# Editing a minibinder against an LPP20-like lipoprotein domain

The target, an LPP20-like domain-containing lipoprotein from a Marinimicrobia bacterium: MYYLNNKRLLVMGFLTLFIISCAAPKSSLPDFFLNPPTSSEYLYGVGNAQKANLALARQTATARARTEVANAVSVKVSSVIKDFLQQSGVGENAQALEFTESVSKQVANISLSGAVVKEASQGDDGMIYVLVEYPLSAVRQAALEEAKKREAQYTELKARQSFEDLEKEIAKLD

The starting binder, a 78-residue helical design: EELIRMMIEQLERQMKAAKRMYNNLVEDRRDEEEENGGGGDDVELIDYNIAQAKRAYEQYKKQMDFLKMILKLLLLLQ

A model of the two together, with the target as the first chain:
């Protein structure tokens, strides 16, 4: 009994010490880059860049962070619409895909210019790091507006559920 | 068990951050070569940071794979 427990304790002790010893020393990385915030109200994106010109580095890192927000927006909007259409009896077809992607891509494009810098820092490694944020309420509002513009396309899909039902589902986007 | 799962999740986030840094630095290196050619102090600093990002990613992955193995062994012993 003691022999087996001691062996397990020693093995776990060695393994724990090994992991601690191999931890990367990254005091120069800002916390928001390693652990981007999560929120029920905002989407976040992070970016980094290393350029000889610091203003260019900040501009590049900001663009990369905004692109991350836009990608997240595209995925969230398209997922909500795709799930709704499947529940409404619309199979995967070119018209359903075109409706879904036209809304999600336009909403994502809107978020590119709307995402604002929340934090920026320069690390000891000489790199610029940027955190941007974009409100989920803005995603919902843009998605509702872009879907409304395409209401006729939705009607042509012949979904069982009404366009108003789609709007209600978009309004719950999180 | 719960502590190990939390450590795995943290390492996954750190790997994602290291990979993001690596990909962006490779892009920055390519841009620097197109404007100024290879070599020079700016490229050397970028190359150093690329190597550091790659090393960090590999270390985090090794640690994560090890913790997953430990978690599997602990579940088998229960």
């Amino acid at each position: 009994m003691y022999y087996l427990n001691n062996k397990r304790l020693l093995v776990m002790g060695f393994l724990t010490l090994f992991i601690i010893s191999c931890a990367a020393p990254k005091s120069s990385l800002p916390d928001f880059f390693l652990n981007p915030p999560t929120s029920s109200e905002y989407l976040y994106g992070v970016g980094n860049a290393q350029k000889a010109n610091l203003a260019l580095a900040r501009q590049t890192a900001t663009a990369r962070a905004r692109t991350e927000v836009a990608n997240a927006v595209s995925v969230k909007v398209s997922s909500v619409i795709k799930d709704f259409l499947q529940q409404s009896g619309v199979g995967e077809n070119a018209q359903a895909l075109e409706f879904t992607e036209s809304v999600s891509k336009q909403v994502a494009n809107i978020s590119l210019s709307g995402a604002v810098v929340k934090e920026a820092s320069q690390g000891d490694d000489g790199m610029i790091y940027v955190l941007v944020e974009y409100p989920l309420s803005a995603v919902r509002q843009a998605a509702l507006e872009e879907a409304k513009k395409r209401e006729a396309q939705y009607t042509e899909l012949k979904a069982r559920q009404s366009f108003e039902d789609l709007e209600k589902e978009i309004a719950k986007l999180d | 068990e719960e502590l190990i799962r939390m450590m795995i999740e943290q390492l996954e986030r750190q790997m994602k951050a290291a990979k993001r840094m690596y990909n962006n630095l490779v892009e920055d290196r390519r841009d620097e070569e197109e404007e100024n050619g290879g070599g020079g102090d700016d490229v050397e600093l970028i190359d150093y940071n690329i190597a550091q990002a790659k090393r960090a990613y590999e270390q985090y992955k090794k640690q994560m794979d090890f913790l997953k193995m430990i978690l599997k062994l602990l579940l088998l012993l229960q």

The target's site combines nonpolar residues (Leu29, Phe33, Leu34, Met127), a strand carrying Asn48, a loop from Gln50 to Ala52, and the charged helical residues Arg64 and Glu68. All structures and binding effects here are computed from modelled interfaces, not measured.

Each mutant is compared with the template, the best design so far. Edited residues belong to the binder, and their partners to the target.

## R13H/E27Q/D28Y

In the first helix, Arg13 hydrogen-bonds to Asn35, Glu27 forms a salt bridge with Arg64, and Asp28 pairs with Lys51 and Arg64. Can largely uncharged replacements serve?

The mutant is far less likely to bind, by the model, and finds no reliable placement. Losing acids opposite a basic patch is a plausible cause, though the edits cannot be separated.

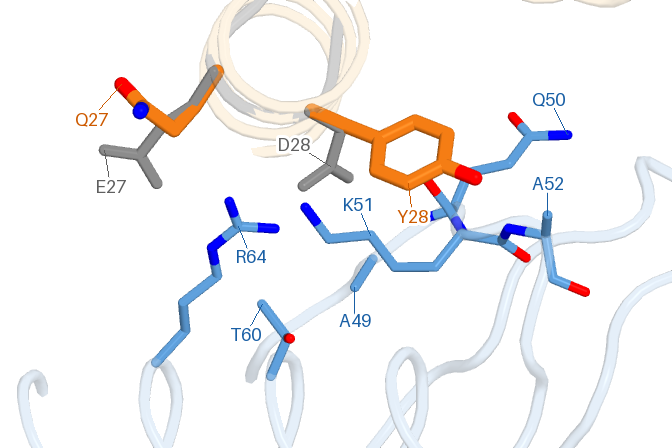
D28Y and E27Q laid onto the template's pose near target Lys51 and Arg64, with old side chains gray, new ones orange and target residues blue. Each close-up shows one of several predicted models, with close polar atoms joined by dashes; a bond that most other predictions lack is treated as absent in the text.

## D42Q

Asp42, in the second helix, only grazes Ala52. What does a longer, neutral side chain do?

Predicted binding is improved, and D42Q enters the template. Gln42 rests against Ala52, probably thanks to its extra reach. Elsewhere, binder Phe66 gains target Phe14, while binder Asn49 loses a hydrogen bond to Asp125's backbone.

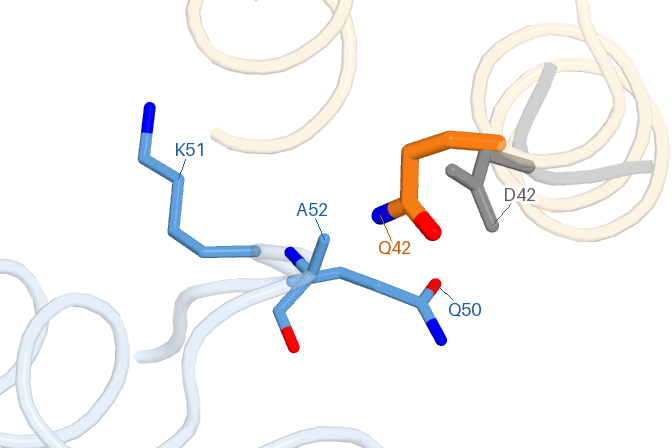
D42Q beside target Gln50, Lys51 and Ala52.

## I4L/L11P/M21R

Ile4 lies against Leu15, Leu11 brushes Phe18, and Met21 nestles among Leu29, Phe33, Asn48 and Met127. How does the first helix take these edits?

The predicted effect is strongly negative, with no dependable pose. Arginine would bring charge into a mostly greasy pocket and proline disrupts helices, so either could be responsible.

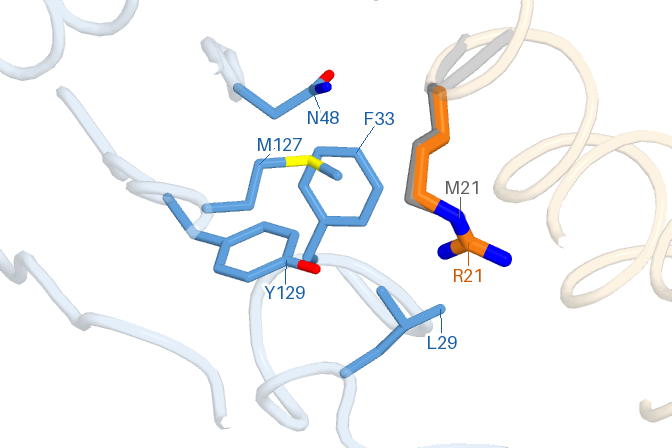
M21R laid onto the template's pose among target Leu29, Phe33, Asn48 and Met127.

## L45K/Y60W

Leu45 sits against Gln50, while Tyr60 has no lasting partner. What follows from adding a charge and a larger ring?

The mutant outperforms in silico and becomes the template. Lys45 only skims Gln50, and Trp60 lightly meets Pro25, Ser27 and Leu34. Binder Gln10 and Asn49 gain hydrogen bonds to Asn35 and Asp125's backbone, while some nonpolar contacts lapse. These mixed shifts single out neither edit.

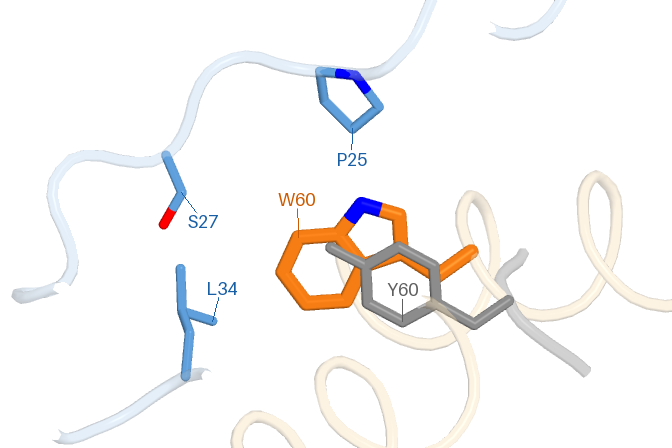
Y60W near target Pro25, Ser27 and Leu34.

## L25M

Leu25 leans on Met127. Does another nonpolar side chain do the same job?

Predicted binding is reduced. Met25 still reaches Met127, but binder Met21 loses Asn48 and Met127, and binder Asn49 also loses Met127. Leucine's branched shape may hold this cluster together better than flexible methionine.

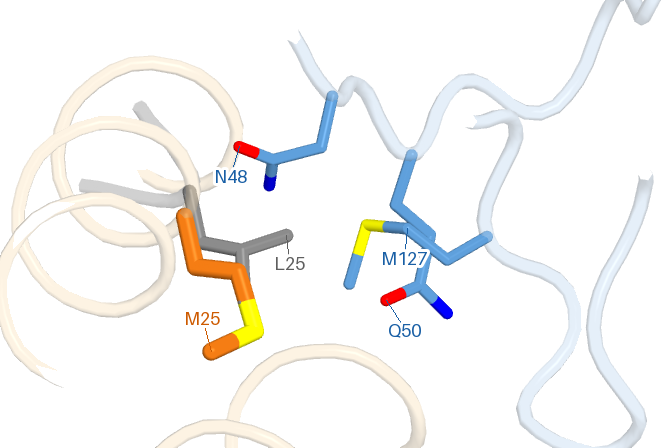
L25M beside target Asn48, Gln50 and Met127.

## Q10M/N24R/F66Y

Gln10 hydrogen-bonds to Asn35, Asn24 hydrogen-bonds to Asn48 and lies against Arg64, and Phe66 now contacts Thr16 and Ile20. How does this combination fare?

It underperforms in silico. Met10 and Tyr66 hold no steady contacts. Arg24 keeps its neighbors but loses the Asn48 hydrogen bond and places a positive charge beside Arg64, so repulsion may add to the cost.

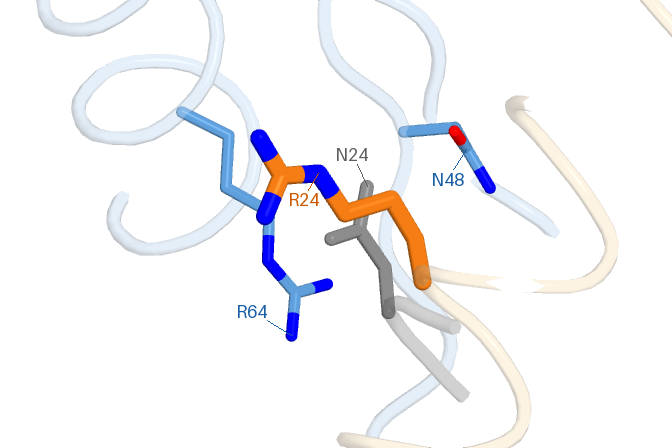
N24R beside target Asn48 and Arg64.

## R13K/D28G/F66Y

Arg13 bonds to Asn35, and Phe66 covers Thr16 and Ile20. Asp28, besides its salt bridges, hydrogen-bonds to Gln50's backbone. What happens when glycine accompanies two conservative swaps?

The edits are predicted to diminish binding sharply, leaving the pose uncertain. The previous mutant kept a pose with F66Y, so suspicion falls mainly on D28G, which removes the acid and may loosen the helix.

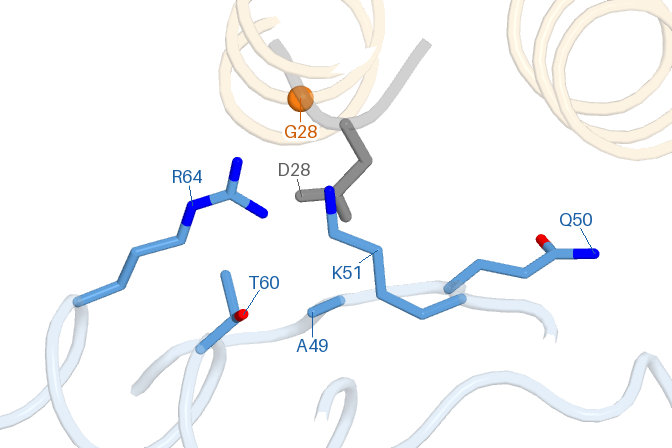
D28G near target Gln50, Lys51 and Arg64.

## E35A

Glu35, in the first helix, makes no regular contact with the target. Does its charge matter?

Predicted binding is essentially unchanged, and the template stays. Ala35 is equally uninvolved, consistent with a position outside the interface.

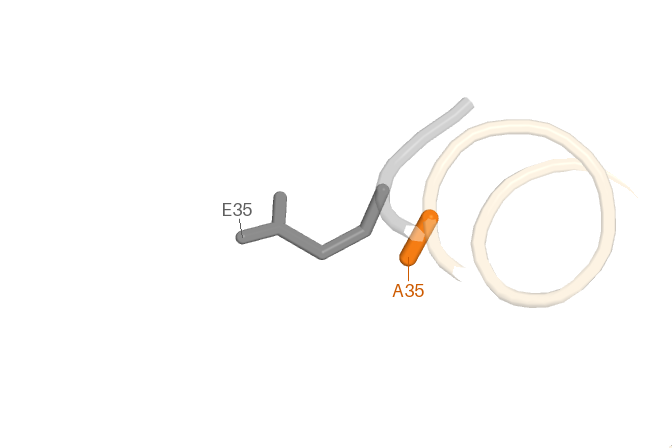
E35A, with no target residue close enough to draw.

## K45L/I46M/L67H

Along the second helix, Lys45 grazes Gln50, Ile46 presses on it, and Leu67 meets Leu17. What comes of changing them together?

The mutant is much less likely to bind, by the model. Leu45 and Met46 stay near Gln50, but polar His67 leaves Leu17. The binder's Gln10 also loses Asn35, and its Asn49 loses Met127. Giving up nonpolar packing may contribute, but no edit is isolated.

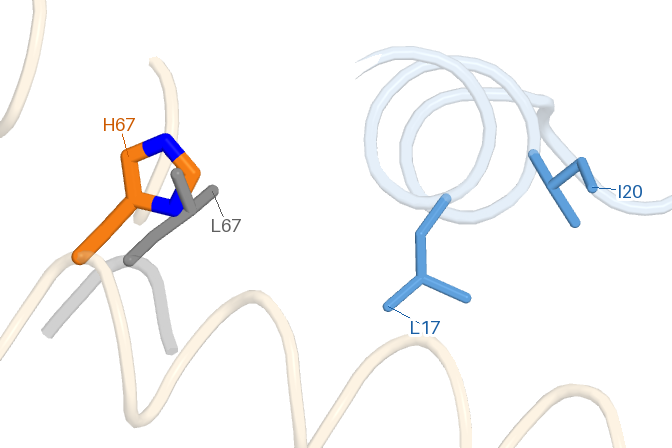
L67H near target Leu17 and Ile20.

## Q14Y/E34A/E35A

Gln14 rests on Leu34, while Glu34 and Glu35 have no steady partners. What do a ring and two alanines bring?

The predicted effect is positive, and all three edits are carried forward. Tyr14 stays on Leu34, the alanines remain uninvolved, and binder Gln10 loses its bond to Asn35. E35A alone was neutral, which points toward the other edits. A ring may cover leucine better, though the contacts do not establish this.

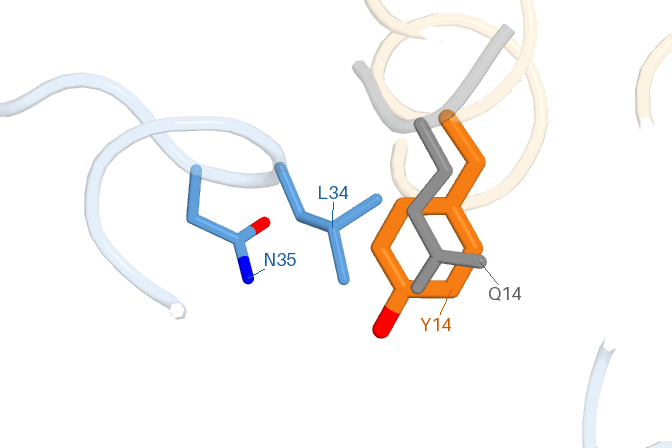
Q14Y beside target Leu34 and Asn35.

## L25F/A56P/I70M

Leu25 contacts Met127, Ala56 has no consistent partner, and Ile70 just reaches Val11. How do two bulkier residues and a proline fare?

Predicted binding is greatly reduced. Yet Phe25 adds Gln50 to its contacts and Met70 settles onto Val11, so lost contacts do not explain it. Pro56 may distort the second helix, or the ring may fit poorly at position 25.

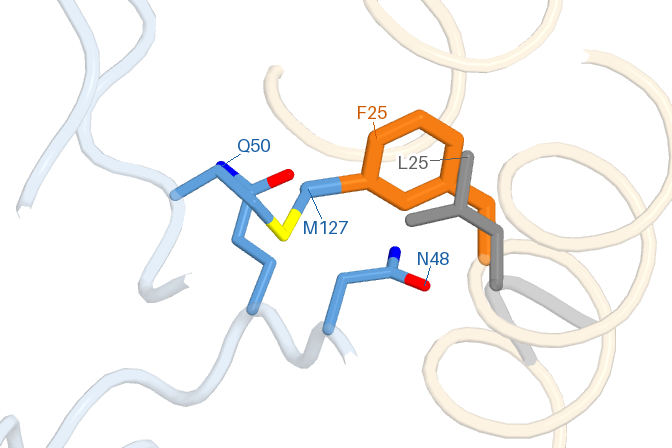
L25F beside target Asn48, Gln50 and Met127.

## L25N/D28A/K45T

Leu25 covers Met127, Asp28 engages Gln50, Lys51 and Arg64, and Lys45 skims Gln50. Can smaller side chains stand in?

The mutant badly underperforms in silico and has no trustworthy pose. Asparagine is a polar partner for methionine, and alanine cannot form salt bridges. Every mutant lacking Asp28 has lost its pose, although each carries other edits too.

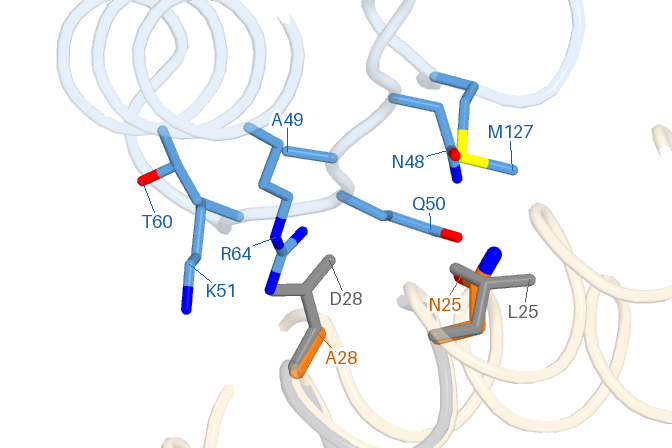
D28A and L25N laid onto the template's pose near target Lys51, Arg64 and Met127.

## E1M/R30K/N49H

Glu1 and Arg30 make no stable target contacts, while Asn49 hydrogen-bonds to Gln50 and touches Met127. What changes with these replacements?

The edits are predicted to boost binding and join the template. His49 hydrogen-bonds to Asp125 and lies against both it and Met127, and binder Lys45 now rests on Asp125 too. Met1 and Lys30 remain uninvolved, making histidine the likeliest contributor, though it is not tested alone.

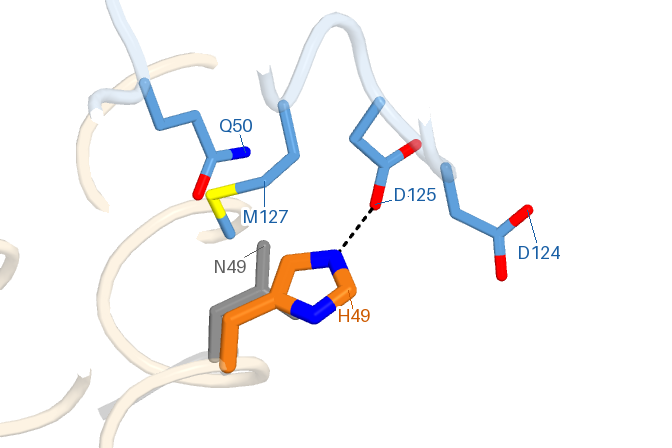
N49H among target Gln50, Asp124, Asp125 and Met127.

## R13S/Q42F/I46M

Arg13 bonds to Asn35, Gln42 meets Ala52, and Ile46 meets Gln50. How does the interface respond to this reshaping?

The predicted effect is about neutral, so the template is kept. Ser13 bonds to Leu34's backbone instead, Phe42 spreads across Gln50, Lys51 and Ala52, and Met46 keeps Gln50. Binder Lys45 gains a salt bridge with Asp125. These positions may be tolerant, or gains and losses may cancel.

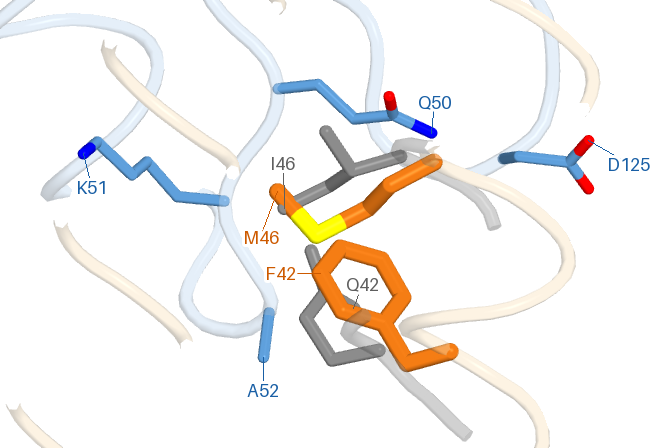
Q42F and I46M near target Gln50, Lys51, Ala52 and Asp125.

## Y14H

Tyr14 lies on Leu34. Is a smaller ring any different?

Predicted binding is about the same, and tyrosine stays. His14 also rests on Leu34, suggesting that either ring can cover it.

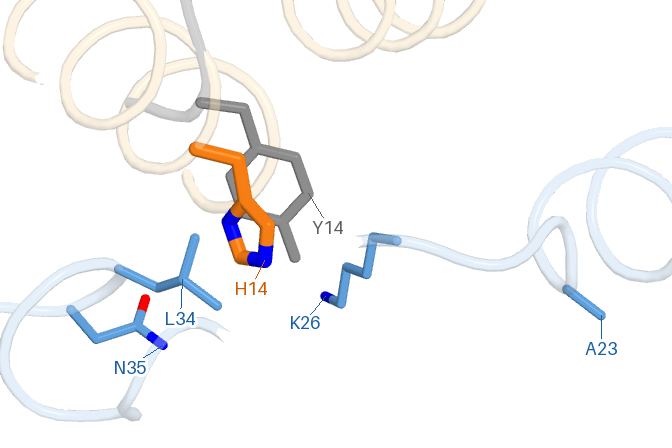
Y14H near target Leu34 and Asn35.

## What the target wants

The best design carries E1M/Q14Y/R30K/E34A/E35A/D42Q/L45K/N49H/Y60W. It far outperforms the start in silico, and its interface is modelled with confidence.

Its sequence: MELIRMMIEQLERYMKAAKRMYNNLVEDRKDEEAANGGGGDQVEKIDYHIAQAKRAYEQWKKQMDFLKMILKLLLLLQ

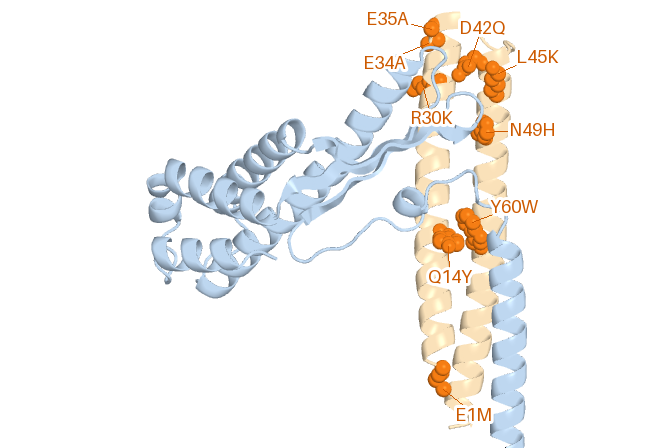
The final complex, with the target pale blue, the binder pale orange and side chains that differ from the start as orange spheres.

The predictions favor a nonpolar center on the binder's first helix: Ala17 against Phe33 and Leu34, Met21 in the pocket by Leu29, and Leu25 on Met127. Tyrosine or histidine at position 14 suits Leu34.

Around that center, they favor matched polar groups. Binder Arg20 pairs with Glu68, and Asn24 hydrogen-bonds to Asn48. The acids Glu27, Asp28 and Asp31 face the target's Lys51 and Arg64 patch. On the second helix, Gln42 reaches Ala52, Ile46 covers Gln50, and Lys45 and His49 meet Asp125.

The predictions argue against removing Asp28, replacing Leu25, putting positive charge at position 21 or 24, making position 67 polar, or placing proline within a helix. Apart from L25M, these warnings rest on combined edits, so each individual cause remains an inference.